Interviewer: A cysteine sits in a loop among the charged residues of this site, on a bacterial MOSC domain-containing protein.

The target is: MGSVAGIARRDAKRAPMQLLDSATITTAGGVADDFRGRPGKRQVTLLSADAWRRVCADLGRELAWTTRRSNLLIEGLPLPKCTGDIIRIGEVRLRITMEVDPCSRMEEQCAGLQAALSPDWRGGVACTVLAGGHIRLGDSVVLDVSG

The starting minibinder is: QPPTQAEIDRFVREARRARAGFNGNDDAFMANTPLRRRFMRRAERLIHGLPPDSEQYEFLEEVLLDIFGQVPDQ

Predicted starting complex, target first:
Amino acid sequence: MGSVAGIARRDAKRAPMQLLDSATITTAGGVADDFRGRPGKRQVTLLSADAWRRVCADLGRELAWTTRRSNLLIEGLPLPKCTGDIIRIGEVRLRITMEVDPCSRMEEQCAGLQAALSPDWRGGVACTVLAGGHIRLGDSVVLDVSG
Amino acid sequence: QPPTQAEIDRFVREARRARAGFNGNDDAFMANTPLRRRFMRRAERLIHGLPPDSEQYEFLEEVLLDIFGQVPDQ
């Protein structure tokens, strides 16, 4: 069992990430008001806090997790390296649909970051919203393995 | 320096053909990390050469979201 350690959204392409204490998640909009939240395979993105700390340690740098531009930071739960599993946060149900590939924008933020994010799904996972609800920092995060 | 329309069209054709080769098995397509990353690197070069907010930029972004679920300059 893990916990929600961070919540963030963006209003537009290249806009700064806005940190939130809580958010509404909907099937129509992902994290409410997130510019990329429309339905699809990359509706809500999750990043492992443990993976992010490993990346930072490998680089010898201290980078804010929002450098990755993900919606949710998950503490204490290894994210699966496969598709299909469901992440539950209270009433919210998120199905993992794909790995989020790091691109050259990560290298623009910090030399070596793209390479450090590339192995082992360290860049995080994308999800589609199966069921909405309200989340807040500290909420429990549970993995339901498909099958 | 900007990509030509022919280069964009060729990329889109090749990306659509690659996905079609999986016969609707989206999970298998998305799980092919070498193939996906090869296309995403090509897409990155094309998008980097286009003015943001141009019609070509918006078109390519929509195609990438449809095919791969993501775009390089997120």

What kind of evidence is there?

Designer: Structures and outcomes alike are computed, with nothing measured. Each round modifies the reference, the best design so far, and is compared with it.

Interviewer: What about phenylalanine in place of binder Met30 and methionine in place of Leu65?

Designer: Met30 grazes target Lys41, and Leu65 grazes target Arg36 and Arg38. Predicted binding is improved, and both substitutions stay. Phe30 rests against target Lys41 and Met98, while binder Asp27 gains a salt bridge to target Arg95. Either contact may help.

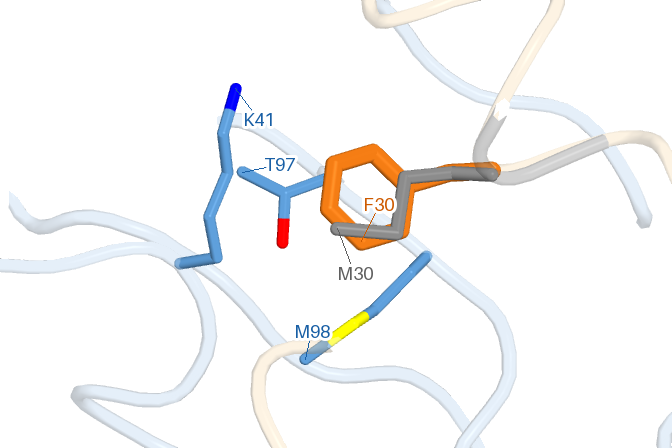
Phenylalanine in place of Met30, with the old side chain gray, the new one orange, and target Lys41, Thr97 and Met98 blue. These views use one predicted model apiece and draw its polar contacts as dashes; the description keeps to bonds found in a majority of the models.

Interviewer: And asparagine in place of that Phe30?

Designer: Giving up the ring against target Lys41 and Met98 yields a better predicted binder, the new reference. Asn30 and the backbone of binder Ile67 both hydrogen-bond to Lys41, which seems to favor polar partners.

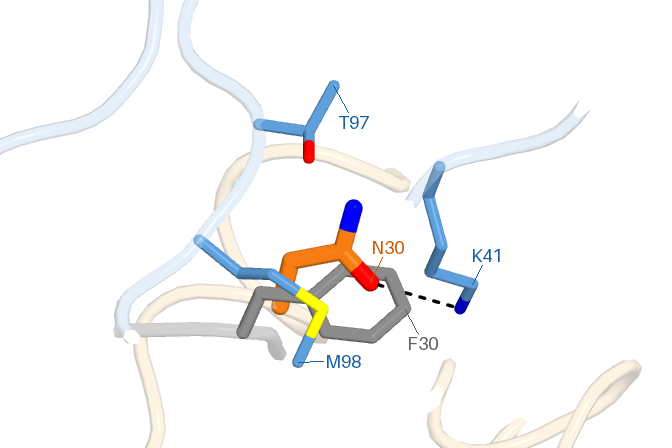
Asparagine in place of Phe30, beside target Lys41 and Met98.

Interviewer: Glutamine in place of Asp27, with lysine in place of Arg37?

Designer: Asp27 pairs with target Arg95; Arg37 bridges target Glu99 and Asp101 and bonds to the Ser118 backbone. The design ranks far worse, with no reliable placement on the target. Lysine may not reproduce arginine's spread of hydrogen bonds, though losing the acid could also matter.

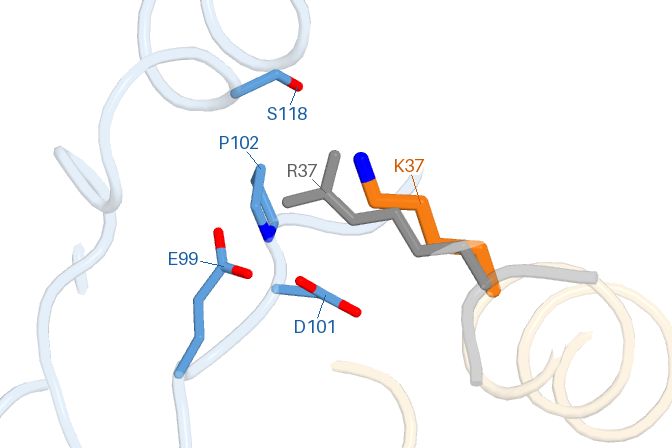
Lysine in place of Arg37, with target Glu99, Asp101 and Ser118.

Interviewer: Valine in place of Thr33 and tryptophan in place of Gln70?

Designer: Thr33 hydrogen-bonds to target Glu99; Gln70 lies along target Met98 to Asp101, bonding to backbone and side chain. Predicted binding is greatly reduced, and no convincing complex emerges. Lost hydrogen bonds at either position could be responsible.

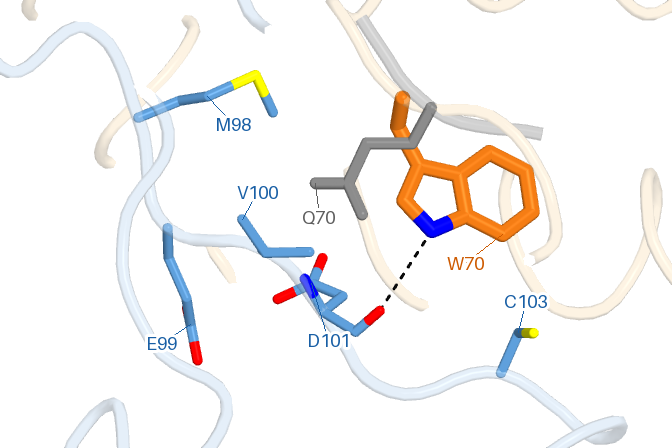
Tryptophan in place of Gln70, with target Met98 to Asp101.

Interviewer: Suppose tryptophan in place of Gln70 comes with aspartate in place of Pro72.

Designer: Gln70 has those same contacts, and Pro72 only brushes target Cys103 and Ser104. This pair ranks better and is carried forward. Trp70 leans on Cys103, and Asp72 forms a salt bridge with target Arg105. So the previous setback may reflect the valine, or tryptophan needing this acid nearby.

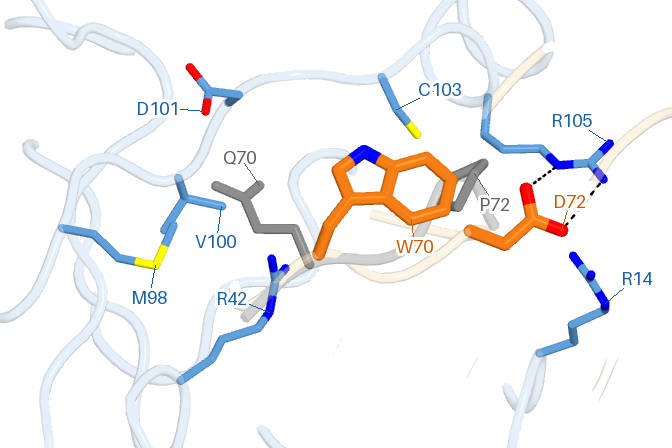
Tryptophan in place of Gln70 and aspartate in place of Pro72, with target Cys103 and Arg105.

Interviewer: How about glutamate in place of Asn30 and tyrosine in place of Phe68?

Designer: Asn30 bonds to target Lys41; Phe68 skims Lys41 and Met98. The result is a poorer predicted binder. Glu30 pairs with Lys41, but binder Ile67 loses its bond there and binder Asp27 loses target Arg95, perhaps outweighing the gain.

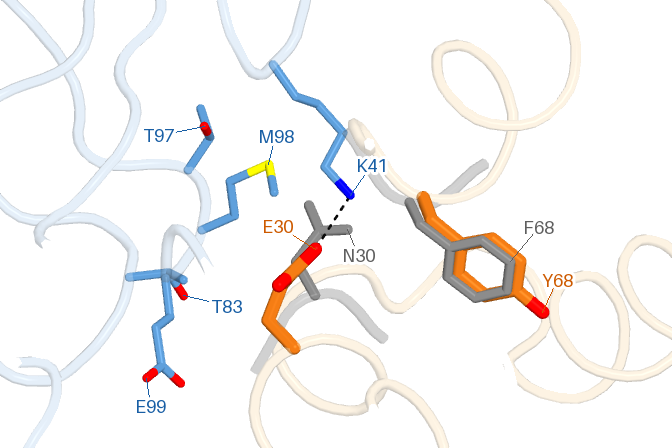
Glutamate in place of Asn30 and tyrosine in place of Phe68, near target Lys41 and Met98.

Interviewer: Glutamate in place of Asp73?

Designer: Asp73 bridges target Arg10 and Arg36, and its backbone bonds to target Arg69. Predicted binding is essentially unchanged, so the reference stands. Glu73 pairs with target Arg10 and Arg14, apparently an even trade within a basic patch.

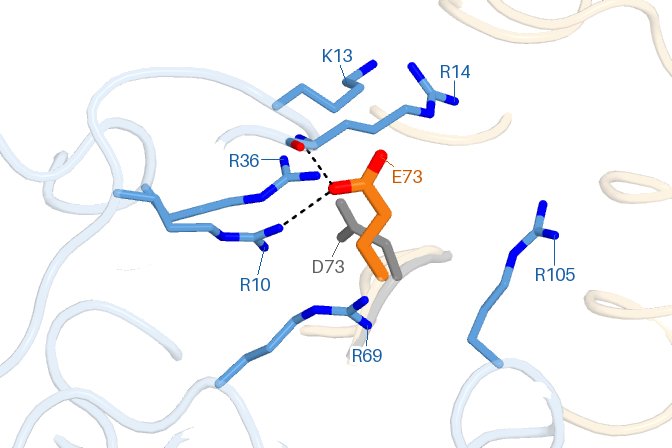
Glutamate in place of Asp73, with target Arg10, Arg14 and Arg36.

Interviewer: And asparagine in place of Val71?

Designer: Valine nestles against target Arg36 and Arg42. The variant ranks about the same and is not kept. Asn71 makes only glancing contacts, suggesting that this packing is dispensable.

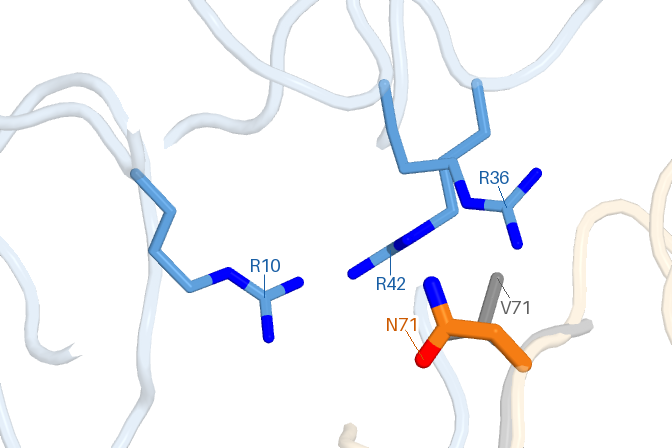
Asparagine in place of Val71, near target Arg36 and Arg42.

Interviewer: What of tyrosine in place of Phe29 and histidine in place of Gly69?

Designer: Phe29 hardly reaches target Lys41; the Gly69 backbone bonds to target Arg42. This is predicted to bind much more weakly. Tyr29 finds no lasting partner, and His69 meets target Lys41 and Met98 without the backbone bond. Binder Asn30 loses its Lys41 bond, possibly through crowding.

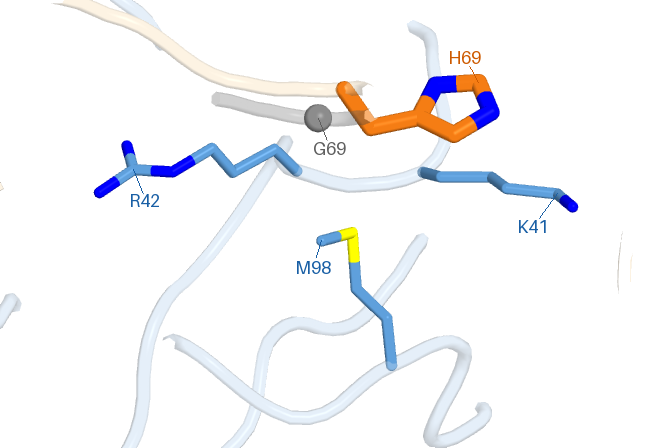
Histidine in place of Gly69, with target Lys41, Arg42 and Met98.

Interviewer: Methionine in place of both Asp27 and the binder's Arg36?

Designer: Asp27 pairs with target Arg95, and binder Arg36 with target Glu99 and Asp101. Predicted binding is sharply reduced. Met27 just grazes target Thr83, and Met36 holds nothing consistently. Neutral side chains cannot replace those salt bridges, the likely cost.

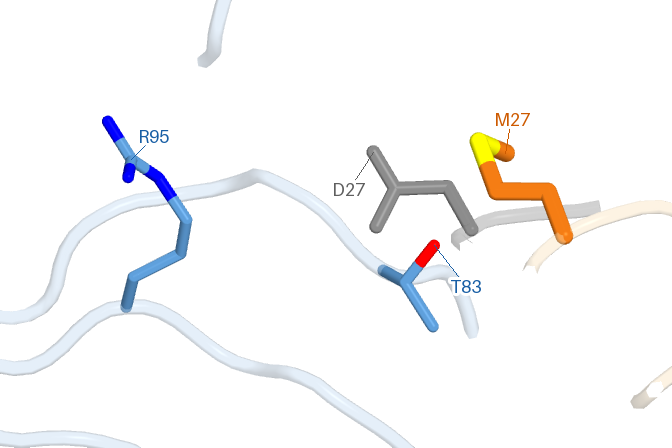
Methionine in place of Asp27, with target Thr83 and Arg95.

Interviewer: Leucine in place of Arg37, plus glutamine in place of Glu44?

Designer: Arg37 engages target Glu99, Asp101 and Ser118; Glu44 sits against target Cys103 and Ser104. The design ranks worse. Gln44 keeps similar contacts, whereas Leu37 merely touches Asp101, so the missing positive charge is the likelier cause.

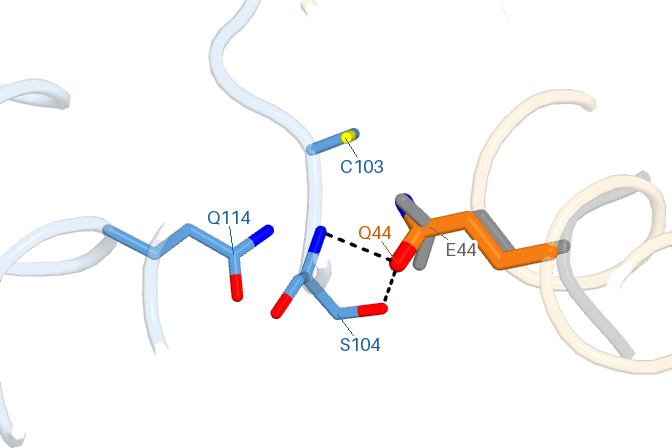
Glutamine in place of Glu44, beside target Cys103 and Ser104.

Interviewer: Tryptophan in place of Gly69 and aspartate in place of Val71?

Designer: Both old residues contact target Arg42, and Val71 also meets target Arg36. Predicted binding is reduced, even though Asp71 bridges target Arg10 and Arg36. Trp69 presses on target Lys41 and Met98, and binder Asn30 again loses its bond, hinting that bulk at 69 interferes.

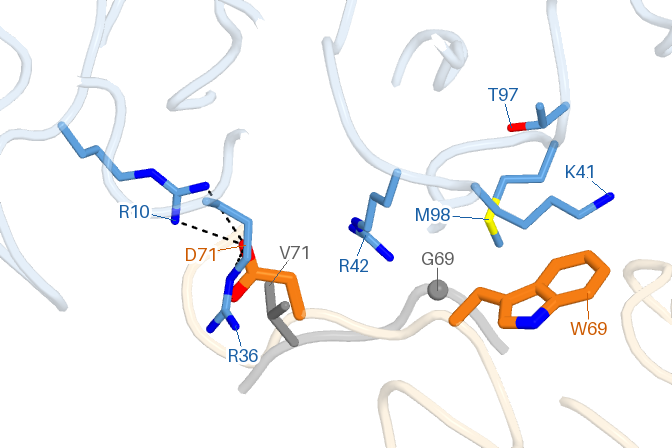
Tryptophan in place of Gly69 and aspartate in place of Val71, with target Arg10, Arg36 and Lys41.

Interviewer: What happens with methionine in place of Asn30 and proline in place of Asp72?

Designer: Asn30 holds target Lys41, and Asp72 target Arg105. Restoring the starting residues makes a far poorer predicted binder. The binder shifts, with Met30 against target Lys41 and Met98 and Pro72 against target Cys103. Nonpolar contact seems not to repay the lost polar bonds.

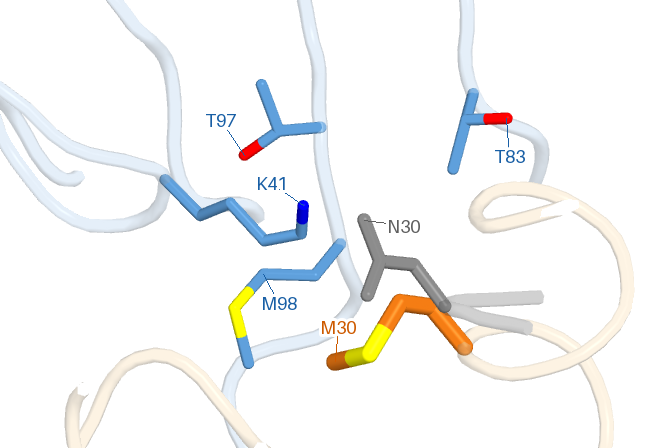
Methionine in place of Asn30, near target Lys41 and Met98.

Interviewer: And serine alone in place of Asp72?

Designer: That removes the salt bridge to target Arg105, and the design ranks far worse. Ser72 still hydrogen-bonds to that arginine, which suggests the charge itself matters.

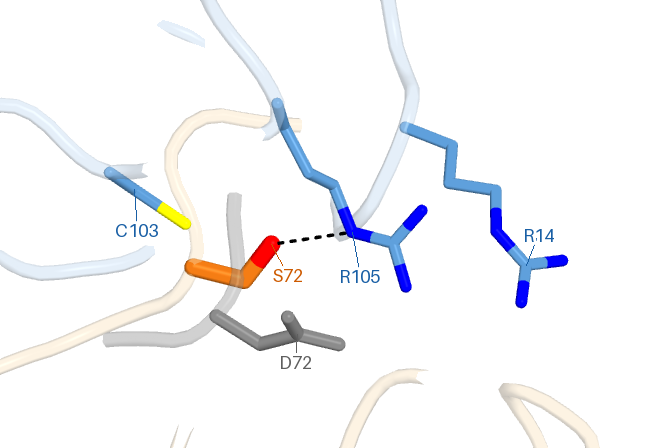
Serine in place of Asp72, with target Cys103 and Arg105.

Interviewer: Phenylalanine in place of Arg19, with glycine in place of Asp27?

Designer: Arg19 lies near the similarly charged target Lys41; Asp27 contacts target Thr83 and Arg95. The pair is predicted to bind far more weakly. Phe19 has no stable contact, and Gly27 scarcely reaches Thr83. Losing the salt bridge, and perhaps loosening the helix, probably outweighs any relief from repulsion.

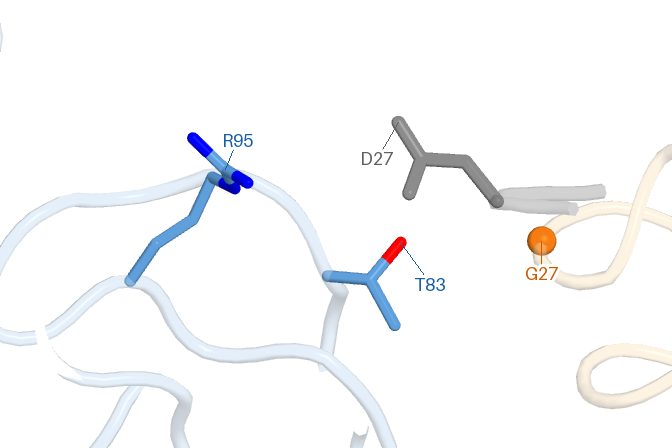
Glycine in place of Asp27, with target Thr83 and Arg95.

Interviewer: Arginine in place of His48, with glutamate in place of Asp73?

Designer: His48 bonds to target Arg105; Asp73 engages target Arg10, Arg36 and Arg69. Predicted binding is improved, and this becomes the reference. Glu73 keeps those partners, while Arg48 hydrogen-bonds to target Ser104 and lies against Arg105 despite their like charges. Since Glu73 alone makes little difference, arginine's longer reach probably contributes.

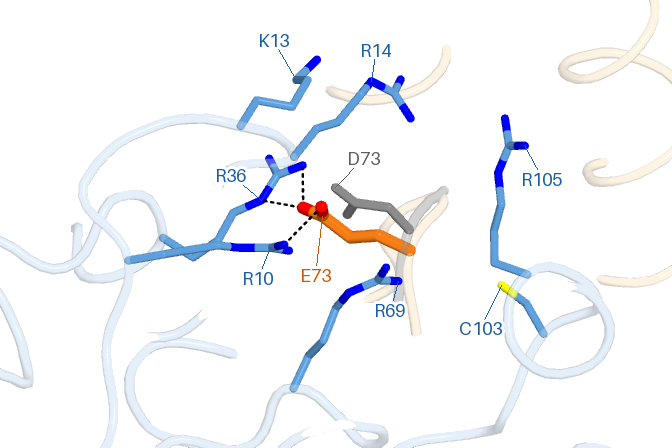
Glutamate in place of Asp73, with target Arg10, Arg36 and Arg69.

Interviewer: Glutamate in place of binder Arg36 and arginine in place of Gln74?

Designer: Binder Arg36 bridges target Glu99 and Asp101; Gln74 bonds to target Arg42, Arg68, Asp101 and Cys103. The design ranks far worse, and its placement is uncertain. Both new charges would face like charges, so repulsion is plausible.

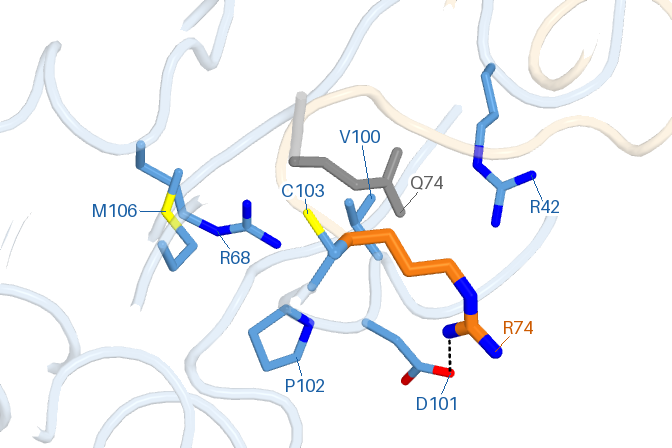
Arginine in place of Gln74, with target Arg42, Arg68, Asp101 and Cys103.

Interviewer: Which design is best overall?

Designer: The one carrying Asn30, Arg48, Met65, Trp70, Asp72 and Glu73. It ranks far better than the start, with a confidently predicted interface.

Its sequence is: QPPTQAEIDRFVREARRARAGFNGNDDAFNANTPLRRRFMRRAERLIRGLPPDSEQYEFLEEVLMDIFGWVDEQ

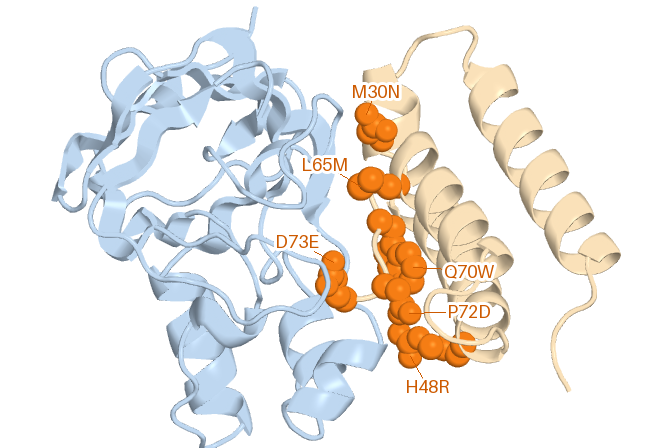
The final complex, with the target pale blue, the binder pale orange and side chains that differ from the start as orange spheres.

Interviewer: What does this target want from a binder?

Designer: The predictions favor matched charges. The clearest case is an acid at binder position 72, facing target Arg105. They also favor either acid at 73 for target Arg10 and Arg36 and, on evidence from paired substitutions, aspartate at 27 for target Arg95 and arginines at 36 and 37 for target Glu99 and Asp101.

Around those charges, they favor asparagine at 30 for target Lys41, tryptophan at 70 against target Cys103 when binder Asp72 accompanies it, and probably arginine at 48 for target Ser104. They argue against removing or reversing the paired charges, adding bulk at binder Gly69, and gaining a new salt bridge at the expense of established bonds.